Interviewer: The starting design is a nanobody of 124 residues, and its target is a transcriptional regulator from Burkholderiaceae, possibly just one domain of it.

The target sequence is MNTLPQLSPFETLCLAVSLCDSQADFARRVGVSPQAVSNWIKRDRRTPVEACPFVERAVADPRVVCETLRPDYQGWAVLRRRLLRCDESPPREKGMAA

The starting nanobody is QVQLVESGGGLVQPGGSLRLSCAASGFTISHGVFGWFRQDPGKEREFVAALIPMIDLTAYADSVKGRFTISRDNAKNTLYLQMNNPKPEDTAVYYCARAGSRFRDFSAEDVAYWGQGTQVTVSS

This is the structural model for those sequences.
Amino acid sequence: MNTLPQLSPFETLCLAVSLCDSQADFARRVGVSPQAVSNWIKRDRRTPVEACPFVERAVADPRVVCETLRPDYQGWAVLRRRLLRCDESPPREKGMAA
Amino acid sequence: QVQLVESGGGLVQPGGSLRLSCAASGFTISHGVFGWFRQDPGKEREFVAALIPMIDLTAYADSVKGRFTISRDNAKNTLYLQMNNPKPEDTAVYYCARAGSRFRDFSAEDVAYWGQGTQVTVSS
């Protein structure tokens, strides 16, 4: 029987990145800059709440969902619908160009 | 070109040790989900061990826990499987693997890249 241990929210983010071809590929799939992803991993050590639905969609892995990325947030049913019902990209930090 | 090349297989006595290597090219092993699988003749490939290098997370098949250790050397871009106290039932062709984007339960079906394999034989 081959099971992963239960992942922390940060480890879940790192799994999501690791399932993509590169950190740059992950950023591209999520719709954010590579710098934003670097900040999540190195500085914040967590995924921004507003980005989680896009990460979940981009990776499509049952271990990588909004609830595992940010278990401290409770409004996912509403937030997913609001953020994903159009062709909107995730919120972007200013100064993330290039 | 993405490539995985195993080495270090051979004959080993029960209770001894053997270290398999997997040299990667075309990508860095500091990123991704990697593993070792093995295959008995006439059977499907079986999961042995996995590593997520970004967080140093490892997982092992129950049959090898406590005896085998997966590790890596980022500078050499190489993945390892240390096989301690091997048993005759560990005899197999061992494959290095990298998961694709749908790697769910370390299933062989979701492996994106395989090495050529290296034979390990545990004598009785």

How does it sit?

Designer: Every structure and outcome here is a model's prediction, plausible but never measured. Numbering runs sequentially along each chain, without an antibody scheme. The binder's CDR1 and CDR2 lie along a target helix, with H31, V33, M54 and I55 covering the stretch from target E11 to S18. Binder L57 and F106 rest on the target's N-terminal loop, while R98, F103 and R104 in CDR3 reach the loops around target D21 and R63.

Interviewer: The first candidate combines I55→P, L57→V and F103→Y. True or false: it would outbind the starting design.

Designer: False, it is predicted to underperform badly. In CDR2, I55 packs against target E11 and C14, and L57 against P5, while F103 hydrogen-bonds through its backbone to target R63. The candidate has no reliable placement. Shortening both CDR2 side chains may loosen the fit, but no single mutation can be blamed.

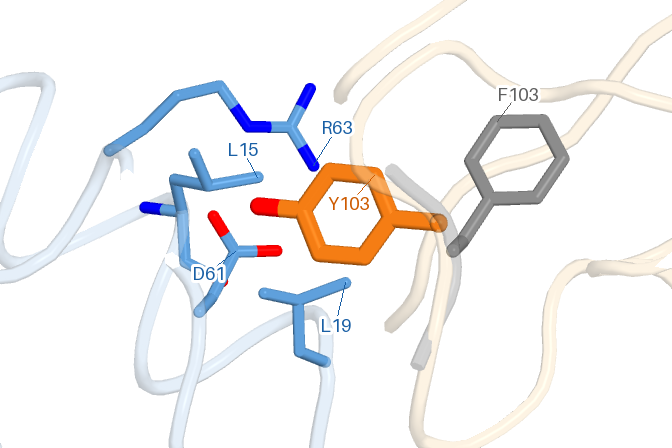
F103→Y overlaid on the earlier pose near target L15, L19, D61 and R63, with the old side chain gray, the new one orange and the target blue. Dashes in these pictures mark polar contacts in a single prediction; the text follows the consensus of the predictions, so the two can differ.

Interviewer: How would you classify V33→E with S101→A and F106→L?

Designer: Strongly affinity-reducing, by prediction. V33 sits against target S18, S101 grazes L19, R29 and V59, and F106 covers L4. With the mutations, the model cannot settle on a pose. Burying a charge at binder position 33 could be costly, though the other changes may contribute.

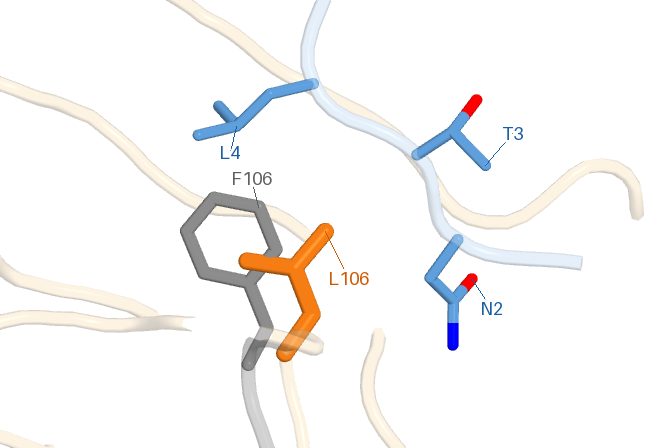
F106→L overlaid on the earlier pose, beside target N2, T3 and L4.

Interviewer: Does T58→F, in CDR2, lose affinity?

Designer: Yes, predicted affinity is lost. Neither threonine nor phenylalanine keeps a steady hold on the target. Elsewhere, binder H31 gains a hydrogen bond to the backbone of target S22, and M54 reaches target I41, so the contacts don't explain the decline.

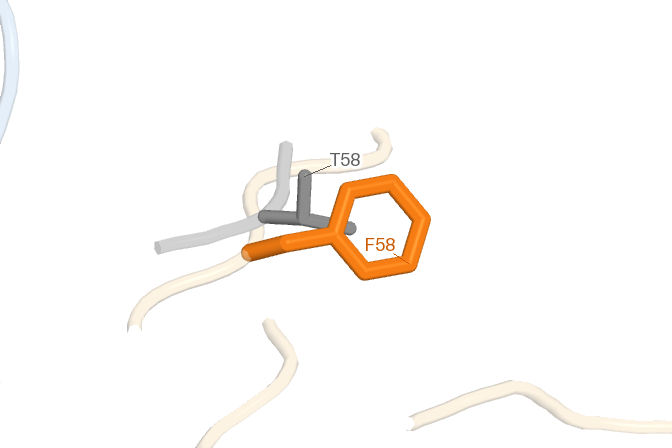
T58→F, with no target residue near enough to draw.

Interviewer: True or false: R98→H would outperform the best design so far.

Designer: False, it is expected to bind far less well. The CDR3 arginine donates a hydrogen bond to the backbone of target D21, and the histidine candidate has no dependable pose. Histidine is shorter and mostly uncharged, so it probably cannot do the same job.

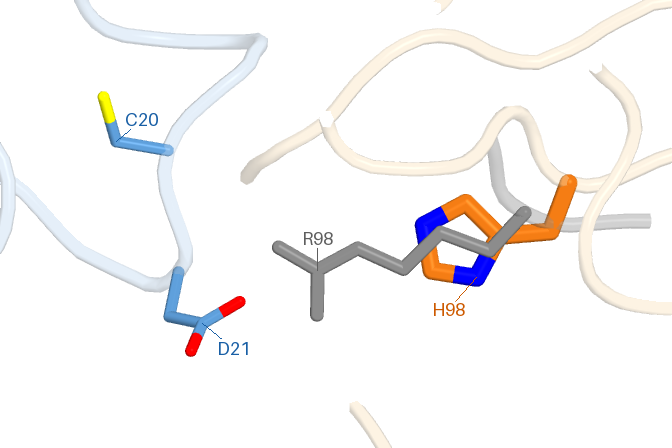
R98→H beside target C20 and D21.

Interviewer: Is I55→W enhancing, reducing or neutral?

Designer: It is predicted to reduce affinity sharply. Isoleucine fits against E11 and C14 on the target helix, whereas tryptophan leaves the placement uncertain. Its broad, rigid ring may need more room than that surface offers.

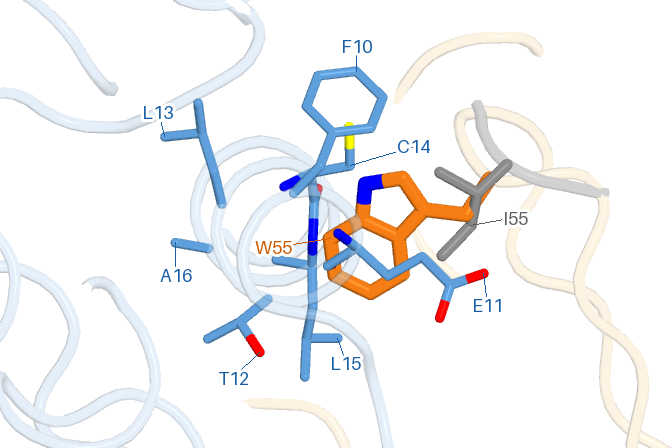
I55→W overlaid on the earlier pose, near target F10, E11, C14 and L15.

Interviewer: Does combining V33→P, L57→Y and F106→Q cost affinity?

Designer: Yes, the computed loss is large. The original residues pack against target S18, P5 and L4, respectively, and no convincing pose survives their replacement. Proline constrains the backbone, tyrosine adds bulk, and glutamine offers a polar group to a leucine. Any of these might matter.

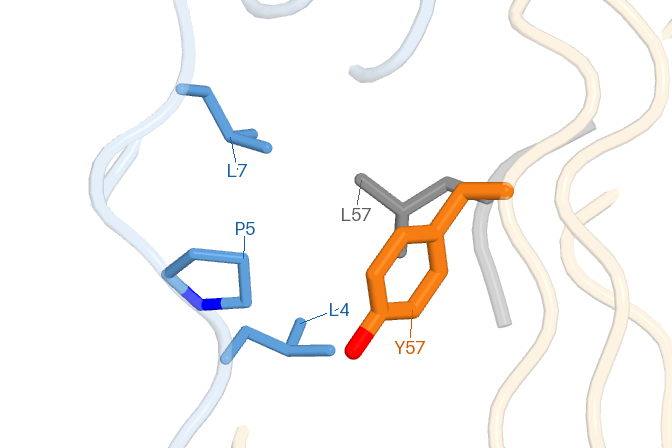
L57→Y beside target L4, P5 and L7.

Interviewer: True or false: G32→Y with S101→T and F103→W would bind better.

Designer: False, the prediction is much worse. G32 in CDR1 only brushes target S18, S101 makes glancing contacts, and F103 bonds through its backbone to target R63. The new arrangement is unresolved. The larger rings could crowd the interface, but their effects can't be separated from the threonine's.

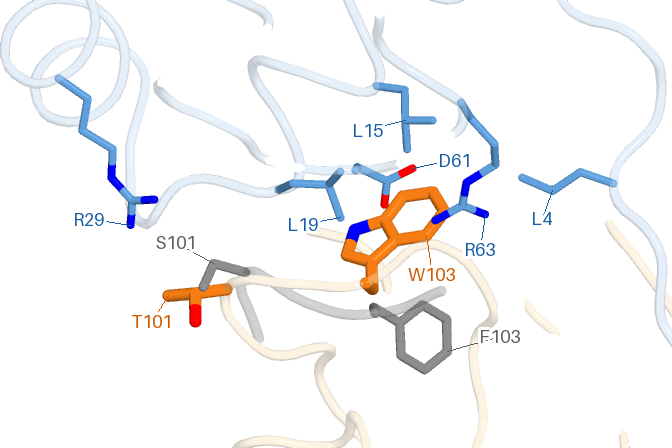
F103→W and S101→T overlaid on the earlier pose, near target L19, R29, D61 and R63.

Interviewer: How does R98→L classify?

Designer: Affinity-reducing in the model, though less severely than histidine. Again there is no trustworthy pose. A leucine side chain cannot hydrogen-bond to the backbone of target D21, and both substitutions together suggest that this position needs a long donor.

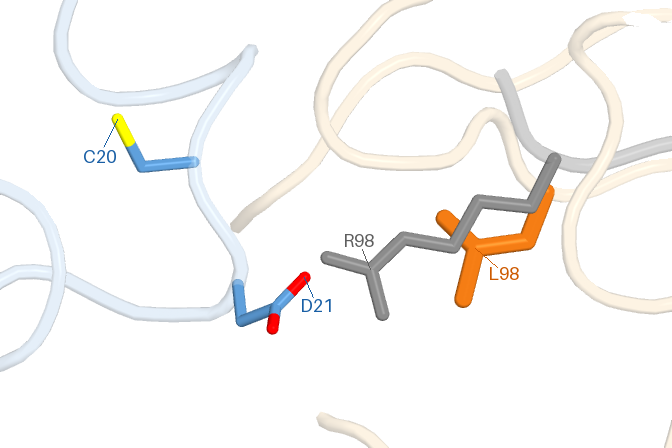
R98→L beside target C20 and D21.

Interviewer: Does H31→F give up affinity?

Designer: Yes, predicted affinity falls. This CDR1 histidine hydrogen-bonds to the backbone of target V17 and C20, and packs against V17 and S22. Phenylalanine spreads across target V17, S18, D21, S22 and Q23, but makes no hydrogen bonds. Where a helix gives way to a loop, backbone groups often need partners, and wider packing apparently doesn't compensate.

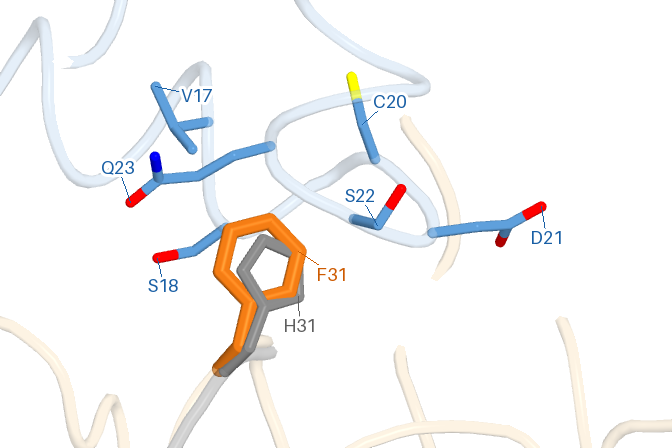
H31→F among target V17, S18, C20, D21, S22 and Q23.

Interviewer: True or false: F106→W would beat the best design so far.

Designer: False, the two are predicted to roughly tie. Both rings pack against target L4. The N-terminal loop seems to accommodate the larger one without rewarding it, so the starting design stays.

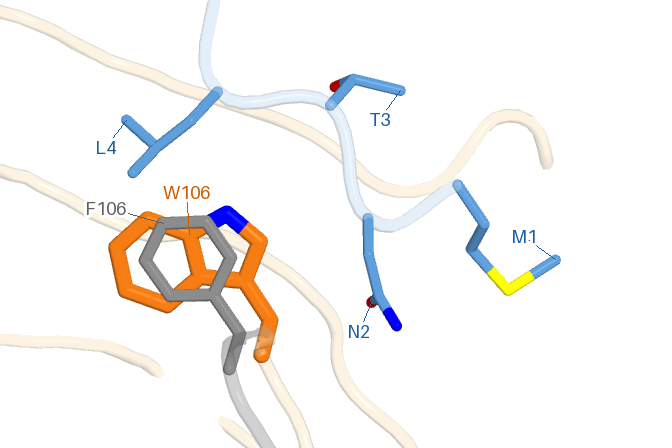
F106→W beside target M1, N2, T3 and L4.

Interviewer: Which class does S101→Y fall into?

Designer: Neutral, as modelled. Serine scarcely reaches target L19, R29 and V59, while tyrosine packs against R29 and V59. There seems to be room at this CDR3 position, but filling it with tyrosine brings no clear benefit, and the mutation isn't kept.

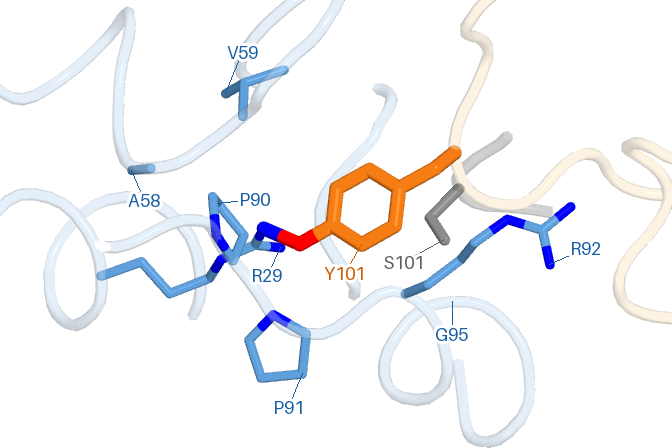
S101→Y near target R29, A58 and V59.

Interviewer: Is affinity lost with G32→R, I52→L and L57→I?

Designer: Yes, the model predicts a steep drop. G32 skims target S18, I52 in CDR2 skims L15 and S18, and L57 rests on P5. The candidate finds no clear pose. Glycine to arginine is the most drastic change, but swapping leucine and isoleucine also alters shape, so the cause remains open.

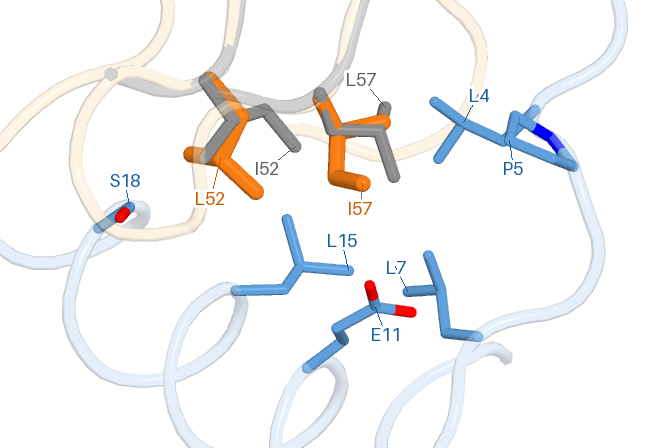
L57→I and I52→L overlaid on the earlier pose, near target P5, L7, L15 and S18.

Interviewer: True or false: L57→Y with G100→F and F103→Y would come out ahead.

Designer: False, it is expected to fall behind. Beforehand, L57 meets target P5, G100 in CDR3 lightly touches L19, and the F103 backbone bonds to R63. Afterward, the pose is too uncertain to read. Added bulk or lost glycine flexibility could be responsible.

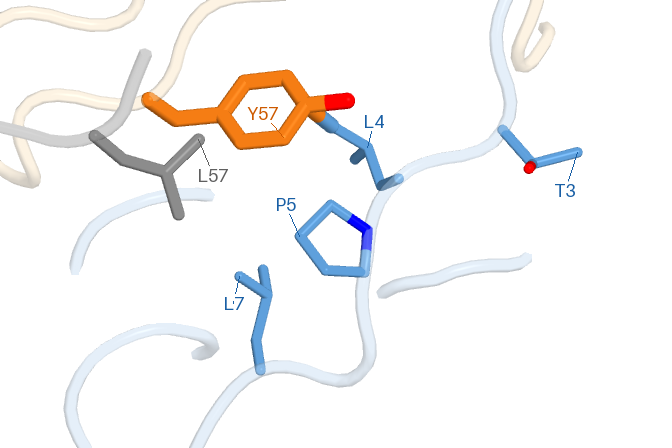
L57→Y near target T3, L4, P5 and L7.

Interviewer: How would you classify I55→Y?

Designer: Heavily affinity-reducing, according to the prediction. Isoleucine's packing against target E11 and C14 gives way to an uncertain placement. Tyrosine's hydroxyl could in principle bond to a glutamate, but as with tryptophan, the ring seems a poor fit.

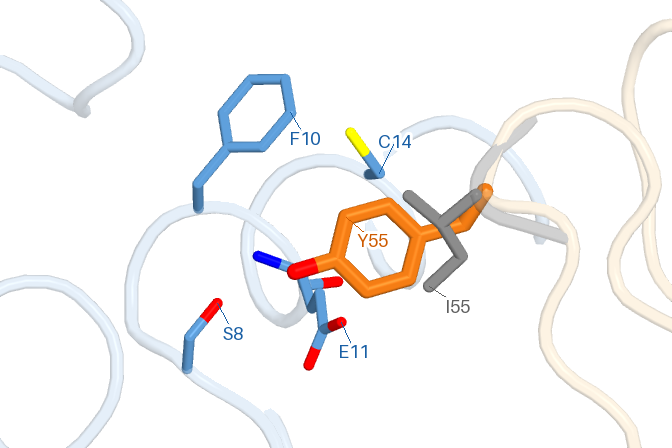
I55→Y overlaid on the earlier pose, near target S8, F10, E11 and C14.

Interviewer: Does I55→H lose affinity?

Designer: Yes, by a wide computed margin, and again without a credible pose. Even a small ring fails to replace isoleucine against target E11 and C14, which suggests that shape and nonpolar character matter as well as size.

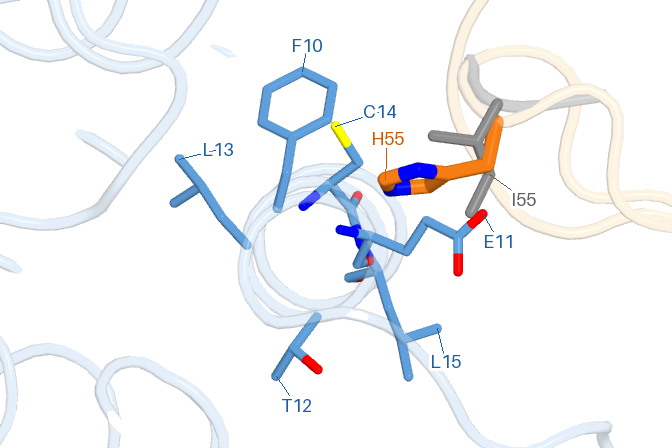
I55→H overlaid on the earlier pose, near target F10, E11, C14 and L15.

Interviewer: True or false: I29→V with S101→T and F106→W would outperform the best design so far.

Designer: True, it is predicted to bind better, and all three mutations carry forward. Position 29 in CDR1 has no steady target contact either way. Where serine made only glancing contacts, T101 forms a backbone-to-backbone hydrogen bond with target A60. W106 keeps the packing on target L4, adds N2, and hydrogen-bonds to the N2 backbone. Binder R102 also settles against target A60 and D61.

CDR3 may be seated better, but the credit belongs to the combination. F106→W alone was neutral, and neither of the other mutations has been isolated.

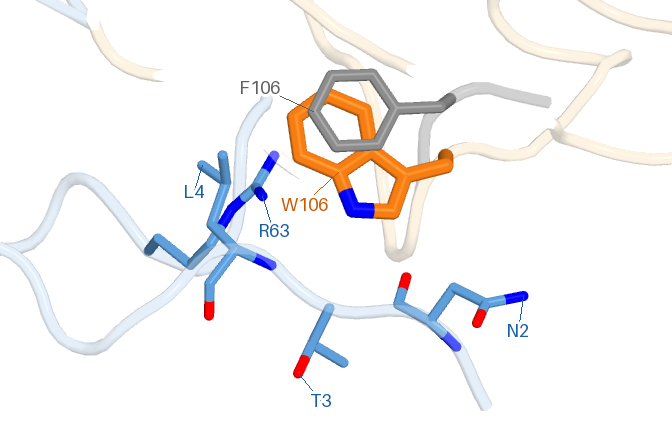
F106→W beside target N2, T3, L4 and R63.

Interviewer: On that new background, how does I52→P classify?

Designer: Strongly affinity-reducing in the prediction. I52 now packs against target L4, and with proline the model cannot place the binder with confidence. Proline shortens the nonpolar reach and restricts the backbone, possibly distorting CDR2.

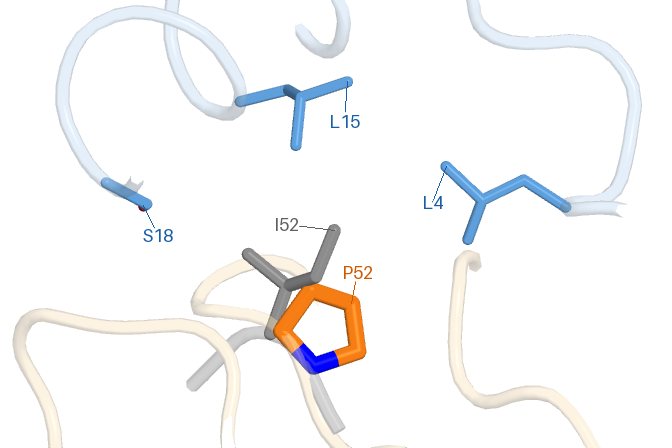
I52→P overlaid on the earlier pose, near target L4, L15 and S18.

Interviewer: Does T101→I lose affinity?

Designer: No, it gains predicted affinity and becomes the best design so far. Threonine's backbone bond with target A60 gives way to isoleucine packing against C20, R29 and V59, and binder F103 now packs on target L19. Some contacts go: framework F47 leaves target N2, R102 leaves target D61, and F103 loses a backbone bond to D61.

A compact, branched hydrocarbon probably suits the cysteine, the valine and the arginine's nonpolar stem. Tyrosine reached R29 and V59 without a gain, albeit on the earlier background, so fit seems to count for more than bulk.

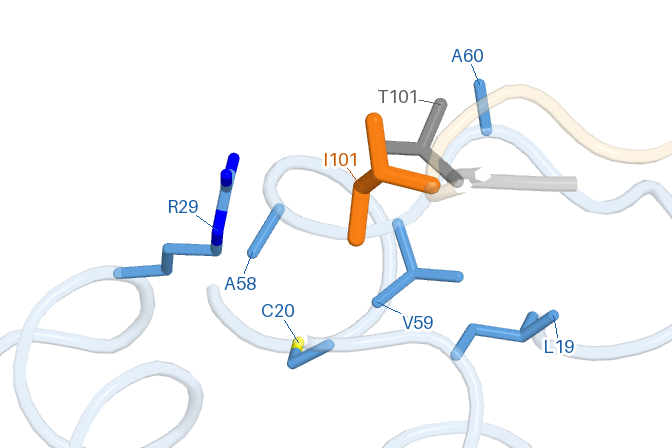
T101→I among target L19, C20, R29, V59 and A60.

Interviewer: True or false: adding I55→R would improve binding.

Designer: False, it is predicted to do far worse. Isoleucine still packs against target E11 and C14, and the arginine candidate has no reliable pose. A salt bridge to E11 might look possible, but a long, charged side chain apparently cannot replace that close packing.

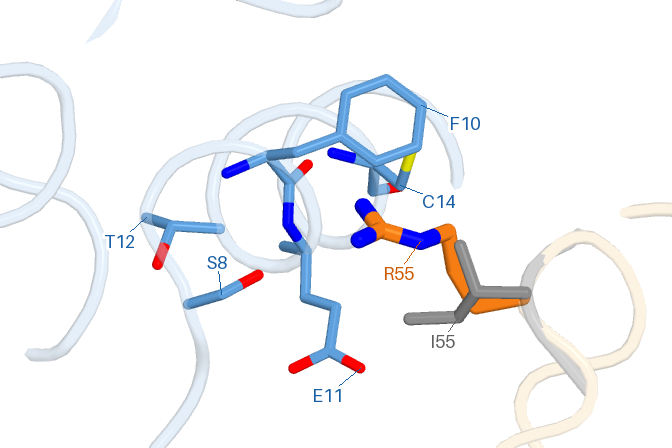
I55→R overlaid on the earlier pose, near target F10, E11 and C14.

Interviewer: Which design is best overall?

Designer: The one carrying I29→V, S101→I and F106→W. It is predicted to bind far better than the start, although its modelled interface is only moderately confident.

Its sequence is QVQLVESGGGLVQPGGSLRLSCAASGFTVSHGVFGWFRQDPGKEREFVAALIPMIDLTAYADSVKGRFTISRDNAKNTLYLQMNNPKPEDTAVYYCARAGIRFRDWSAEDVAYWGQGTQVTVSS

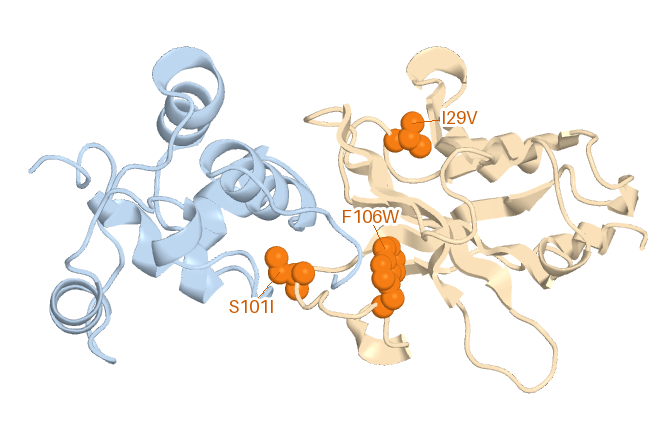
The final complex, with the target pale blue, the binder pale orange and the side chains that differ from the start as orange spheres.

Interviewer: What does this target want from a binder?

Designer: The predictions favor close nonpolar packing along the target helix, with hydrogen bonds to the backbone just around its end. Binder M54 covers target C14 and V17, I55 covers E11 and C14, and V33 covers S18 and L19. Histidine at 31 supplies bonds to V17 and C20. Arginine is preferred at 98, even though its bond to target D21 isn't a steady feature of the final model.

In CDR3, they favor isoleucine at 101 against target C20, R29 and V59, with R102, F103 and R104 resting on A60, L19 and P62. Either phenylalanine or tryptophan seems to suit 106. The final W106 lies on target M1, and binder F47, L57 and A59 share the rest of that N-terminal loop.

They argue against rings or arginine at 55, proline at 52, phenylalanine at 31 or 58, and histidine or leucine at 98. Changes at 32, 33, 57, 100 and 103 fared poorly only in combinations, so their individual tolerances remain unknown.